# Side-chain edits in a minibinder against a Streptomyces DUF6415 protein

The target was a DUF6415 family natural product biosynthesis protein from Streptomyces.

Target sequence: MRTLHSIDADRIRRTYTTVLSETRISRPDLHSEEQRANLAGILRGQLHLLLEELEGRMDQYHGETRATAVHVASRTRAALTVEDPAAARDPEHLHDMAILARSLLTLCRLPTQPPPGPQTPVSHRIP

Starting binder sequence: SAFRRGYRRLRRTYSKAEVDEMIRRIEEAGGDASALFAASRKYGLSLEGFNALMDIYEEIKRRLQ

Co-folded model of the target and the binder:
Amino acid sequence: MRTLHSIDADRIRRTYTTVLSETRISRPDLHSEEQRANLAGILRGQLHLLLEELEGRMDQYHGETRATAVHVASRTRAALTVEDPAAARDPEHLHDMAILARSLLTLCRLPTQPPPGPQTPVSHRIP
Amino acid sequence: SAFRRGYRRLRRTYSKAEVDEMIRRIEEAGGDASALFAASRKYGLSLEGFNALMDIYEEIKRRLQ
């Protein structure tokens, strides 16, 4: 159902916010095992999309931001290797995926520093 | 508030001086997210700690706009 044409940041934000803030509130039927499985499936798809976007932006990150992007990408790939349905429904795993989605979205929405106007000012901008 | 909750969560692991320094670094950078990530790496934040710092960062960024 989901396309890879664009990142729906608002939906991603709502999804991880539901998991991070409201899933821990003591409500009798808020997060059943079925609800956790549904959220995990949504988050998994979002992680794949965000990871692809982050990797496409990797060359635009520098210094500590790049090191963090590489680290978060590695953590995300590790989380995505968990394919056991029972483990994927684990509340702690769901929580970790939500934090990763938030981290990835934050990285992907960073204002990238334009390349410093240095040595190759006209590489692909010939009028 | 998300800021107050984030602060309390970080204080479970880090001293007041450490958390205040994380906040100072983000404020000094004008809410630039690279400062958020630099602080997270300097103190070795767990995913939970990073999430708490993100709550604080978003409030700082909002106040600076």

All structures and binding effects described here were predicted by computation, and none was measured experimentally.

## The nonpolar contacts of helices 3 and 4

In round 1, Phe37Ser in binder helix 3 weakened the modelled interaction relative to the starting design, which remained the reference, meaning the best design so far. The phenylalanine had rested against target residues Thr68, Thr106, Leu107 and Leu110, whereas the serine variant could not be placed reliably. A small hydroxyl side chain probably left this largely nonpolar patch uncovered.

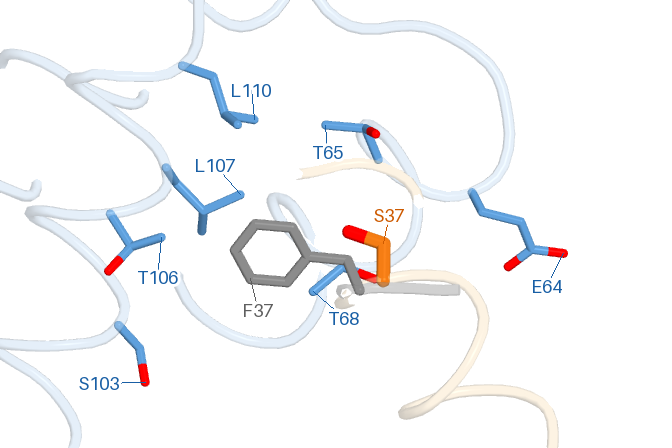
Phe37Ser laid onto the earlier pose, with the old side chain in gray, the new one in orange and target residues, including Thr68, Leu107 and Leu110, in blue. In every panel, a dashed line is a polar contact in that particular model; the discussion ignores those that don't recur across predictions.

Round 2 combined Leu47Tyr and Glu58Asp in helix 4, and predicted affinity was lower. Leu47 had lain among the target's Arg75, Asp96, Ile99 and Leu100, while Glu58 had formed a salt bridge with target Arg102. No dependable pose emerged, and crowding by the tyrosine, the shorter reach of aspartate or both could have been responsible.

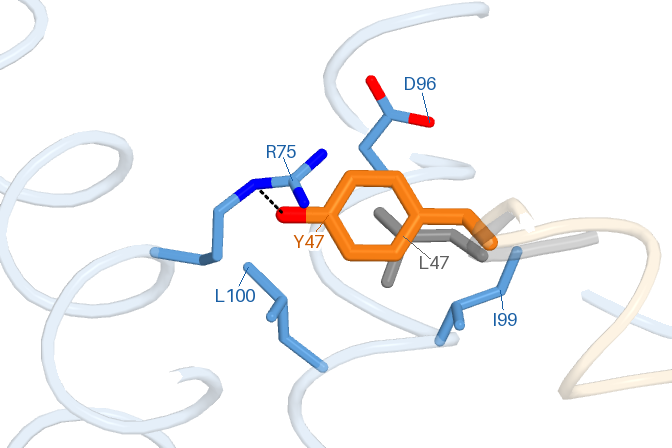
Leu47Tyr beside target Arg75, Asp96, Ile99 and Leu100.

Pairing Phe37Thr with Leu47Met in round 3 also brought a predicted loss. Both nonpolar contacts were altered at once, and the binder's position became uncertain. Removal of the ring was a plausible cause, given round 1, but the flexible methionine could not be judged separately.

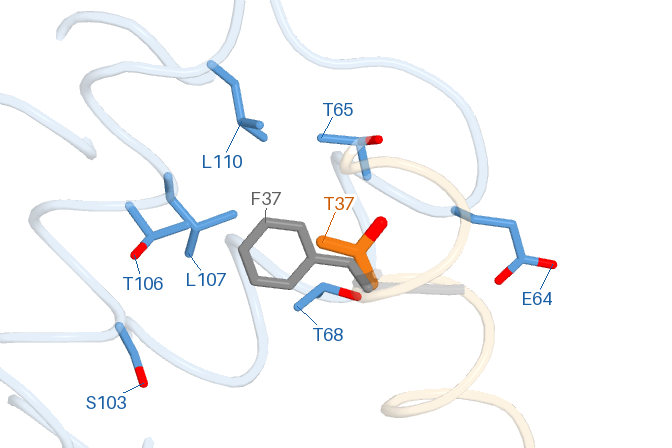
Phe37Thr and the target patch around Thr68, Thr106, Leu107 and Leu110.

## The charged contacts

With Asp55Met in helix 4, the modelled interface deteriorated in round 4. Aspartate had made a salt bridge to target Arg102, which a neutral methionine could not reproduce. The variant had no trustworthy pose, so the lost charge pairing was only a likely explanation.

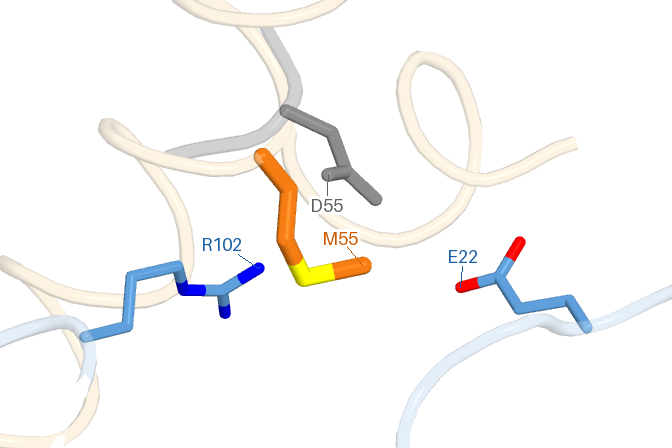
Asp55Met near target Glu22 and Arg102.

Round 5 introduced Arg41Val in helix 3 and Glu48Arg in helix 4, and the modelled interaction grew stronger. Arg41 had paired with target Glu64 and touched Ala67, while valine simply lay against Glu64. At binder position 48, a hydrogen bond to target His95 gave way to salt bridges with target Glu92 and Asp96, and packing against the histidine persisted. A positive charge seemed well suited to that acidic patch, although neither edit could be credited alone. Both entered the reference.

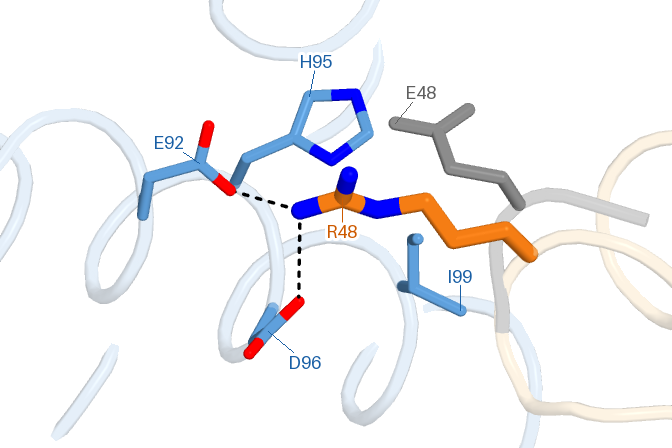
Glu48Arg with target Glu92, His95, Asp96 and Ile99.

## Helix 3 and the periphery

Phe37His, in round 6, caused a large predicted loss. In the reference, phenylalanine touched target Thr65, Thr68, Leu107 and Leu110. Histidine retained Thr68 and Leu107 and added a backbone-mediated hydrogen bond with Thr68, but no longer reached Thr65 or Leu110. Together with the serine and threonine variants, this suggested that the site favored a broad hydrophobic surface over polar groups.

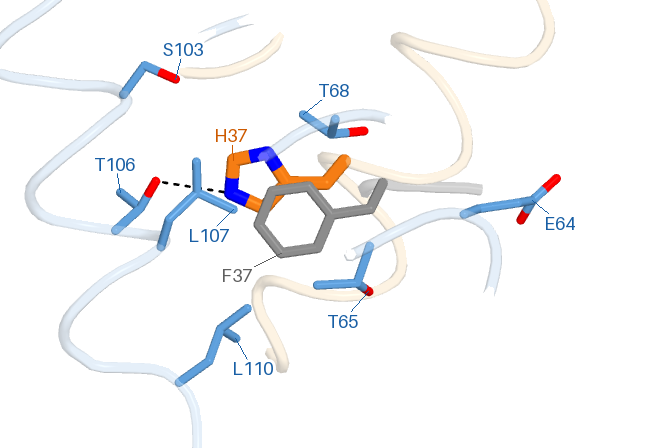
Phe37His among target residues including Thr65, Thr68, Leu107 and Leu110.

In round 7, Leu64Gln left predicted affinity essentially unchanged. Neither side chain, near the end of binder helix 4, made lasting contact with the target, and the edit was not retained.

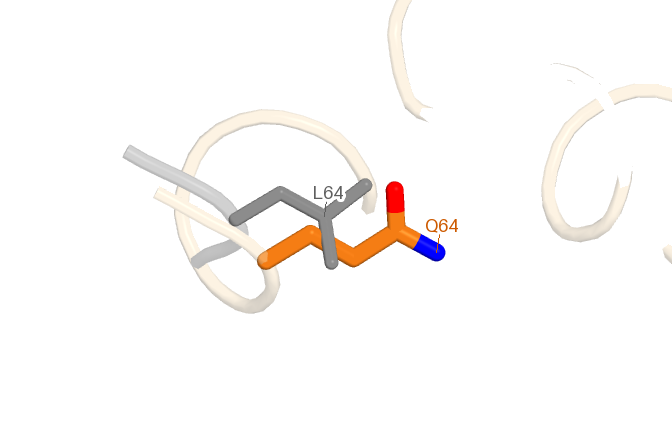
Leu64Gln, with no target residue near enough to be drawn.

Ser34Glu in helix 3 made the modelled interaction much stronger in round 8 and was carried forward. Serine had lacked a consistent partner, and the glutamate lay close to target Glu64, where like charges would ordinarily repel. The contacts did not explain this result.

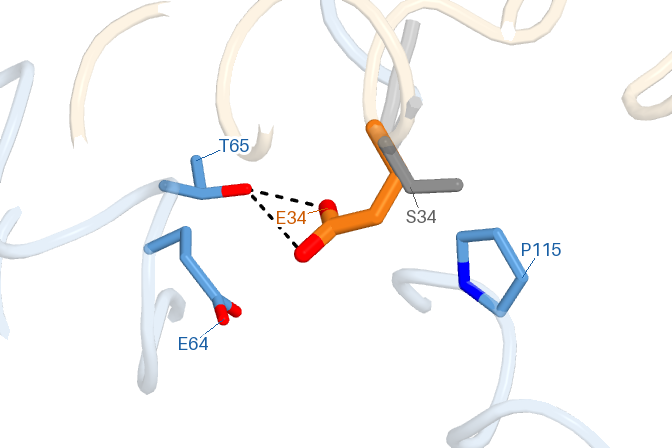
Ser34Glu near target Glu64, Thr65 and Pro115.

## Helix 4 opposite target Ile99 and Arg102

Round 9 tested Asn51Asp, and predicted affinity fell sharply. Asparagine had packed against target Ile99 and hydrogen-bonded to target Arg102, including through the backbone. Aspartate preserved the packing and backbone bond while forming a salt bridge with the arginine, and binder Met54 gained contact with target Thr106. These apparently favorable changes did not account for the loss. One possibility was that a charge was costly to bury here, especially with binder Asp55 and Glu58 already gathered around the same arginine.

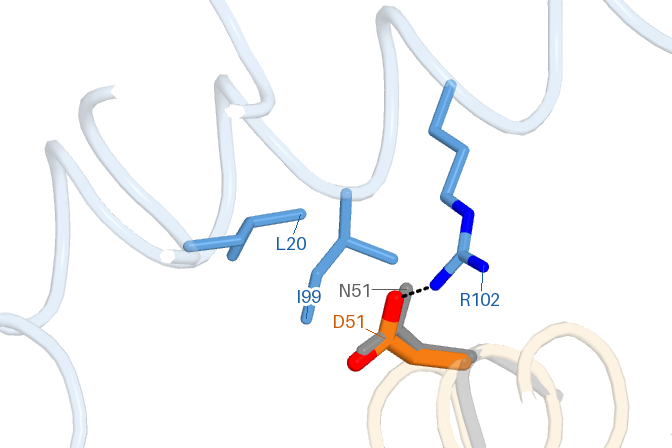
Asn51Asp with target Leu20, Ile99 and Arg102.

The modelled interface deteriorated markedly with Asn51Trp in round 10. The indole spread across target Leu20, Arg24, His95, Ile99 and Arg102, but the hydrogen bonds to Arg102 disappeared, as did the contact between binder Met54 and target Ser103. Wider coverage apparently could not replace a compact polar fit.

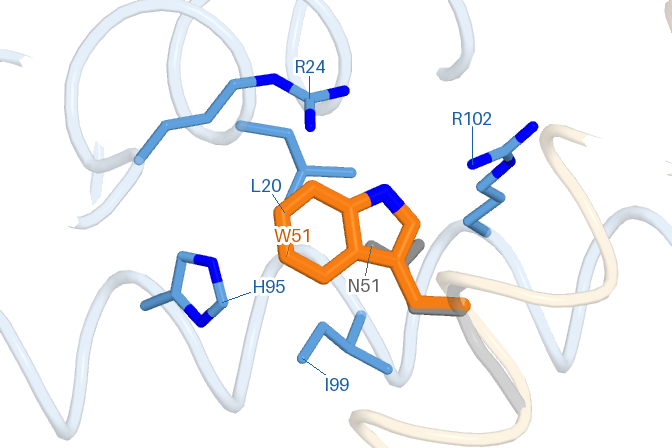
Asn51Trp amid target Leu20, Arg24, His95, Ile99 and Arg102.

Asn51Tyr followed in round 11 and gave a much weaker modelled interaction. No reliable arrangement was found in place of the asparagine's contacts with target Ile99 and Arg102. All three replacements were consistent with a preference for a small, neutral hydrogen-bonding group, and the reference kept Asn51.

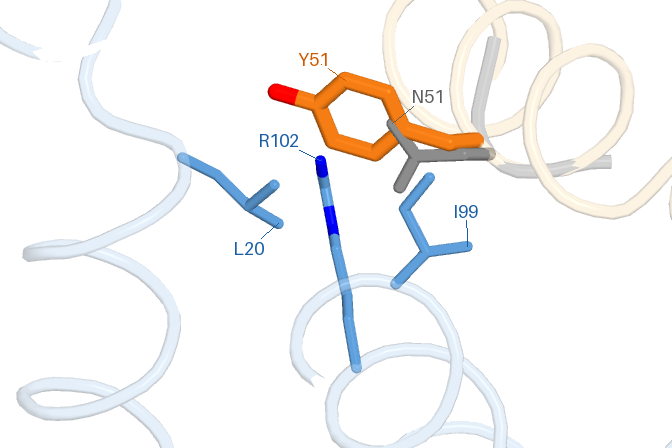
Asn51Tyr beside target Leu20, Ile99 and Arg102.

## Helix 4 opposite target Ser103 and Thr106

In round 12, Tyr57Trp produced a predicted gain and joined the reference. Tyrosine had made no persistent contact, whereas tryptophan lay against target Thr106. Binder Phe37 meanwhile exchanged its contact with that threonine for one with target Glu64. The larger ring probably spanned a gap that tyrosine had left open.

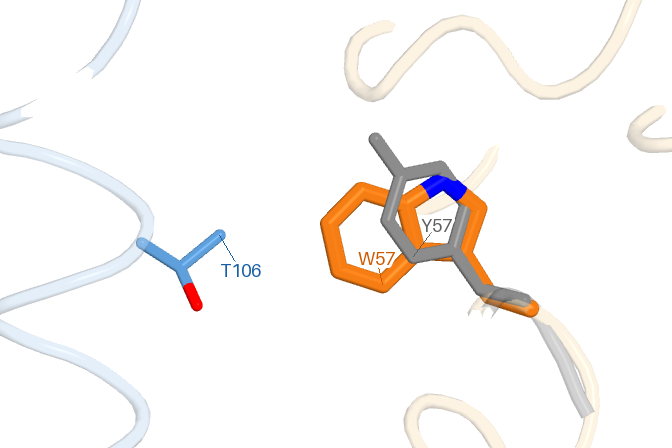
Tyr57Trp and target Thr106.

Predicted affinity was far lower after Met54Gln in round 13. Methionine had packed against target Arg102 and shared a backbone hydrogen bond with it. Glutamine kept the packing but hydrogen-bonded to target Ser103 and Thr106 instead. The binder shifted, and its Arg48 lost contact with target His95, suggesting that the amide was accommodated at the expense of the wider fit.

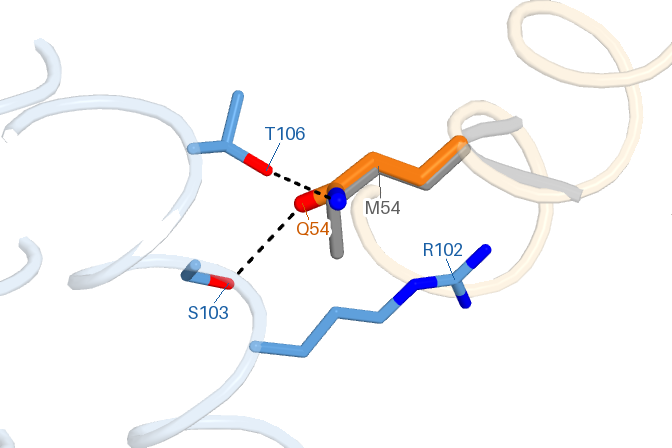
Met54Gln with target Arg102, Ser103 and Thr106.

Met54Asp, in round 14, likewise led to a large predicted loss. Although methionine had sat against target Arg102, an acid in its place yielded no credible pose. Both replacements pointed to a need for a long nonpolar side chain, plausibly because it could lie along the hydrocarbon portion of the arginine.

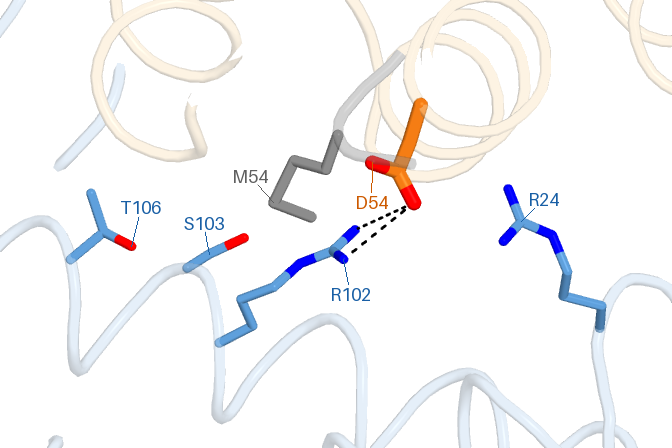
Met54Asp near target Arg24, Arg102, Ser103 and Thr106.

## The polar network along helix 4

Round 15 joined Arg48Met with Asp55Val, and the modelled interaction became far weaker. In the reference, Arg48 paired with target Glu92 and leaned on His95, while Asp55 bridged target Arg24 and Arg102. Neither nonpolar replacement could form salt bridges, and the complex could not be modelled with confidence. The loss could not be divided between the edits, though round 4 had shown position 55 to be sensitive on its own.

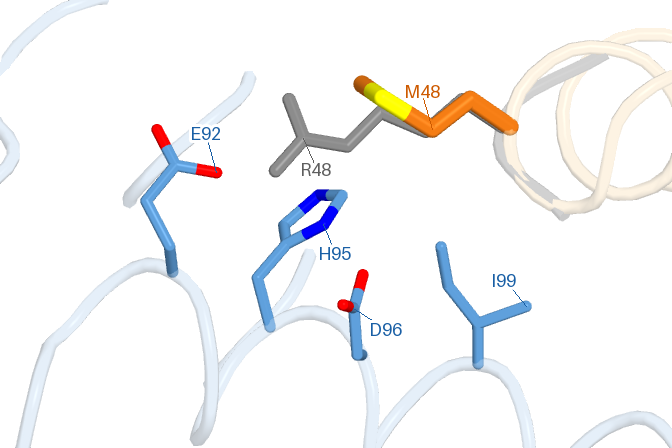
Arg48Met laid onto the earlier pose, with target Glu92, His95, Asp96 and Ile99.

Round 16 applied Asn51Asp to the reference that now carried Trp57, and predicted affinity was again lower, though less severely than in round 9. Packing against target Ile99 and the backbone bond with target Arg102 survived, while the other hydrogen bond to that arginine became a salt bridge. The neutral amide thus appeared preferable in both backgrounds, for reasons the contacts alone did not reveal.

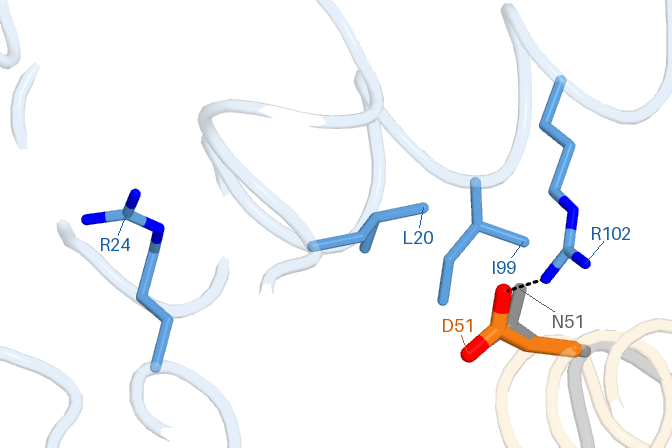
Asn51Asp among target Leu20, Arg24, Ile99 and Arg102.

## The interface as a whole

The highest-ranked design carried Ser34Glu, Arg41Val, Glu48Arg and Tyr57Trp. Its interface was modelled with confidence, and its predicted affinity was much higher than that of the starting design.

Final binder sequence: SAFRRGYRRLRRTYSKAEVDEMIRRIEEAGGDAEALFAASVKYGLSLRGFNALMDIWEEIKRRLQ

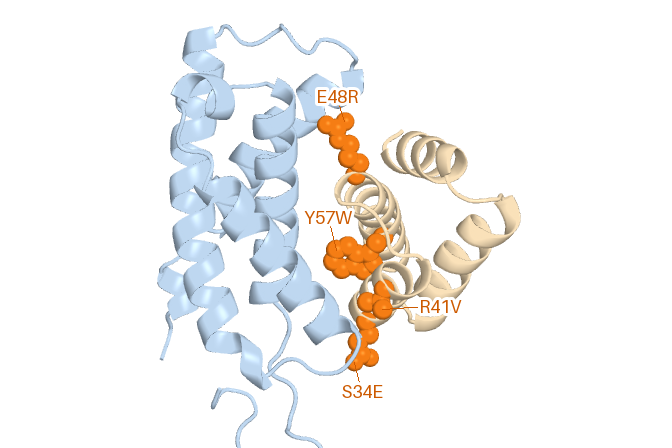
The whole final complex, with the target in pale blue, the binder in pale orange and the side chains that differ from the start as orange spheres.

For packing, the predictions favored a hydrophobic ring at binder position 37 against target Thr68, Leu107 and Leu110, methionine at 54 along target Arg102, and tryptophan at 57 over target Thr106. Leucine remained at 47 beside target Ile99 and Leu100, although it was never edited alone.

Around target Arg102, they favored a neutral asparagine at binder position 51 and an acid at 55, with less direct support for glutamate at 58. Arginine at 48, facing target Glu92, was favored jointly with valine at 41, and glutamate at 34 was strongly preferred without a clear structural reason. The predictions argued against smaller polar residues at 37, an acid or a bulky ring at 51, polar replacements at 54, and exchanging the salt bridges of helix 4 for nonpolar side chains.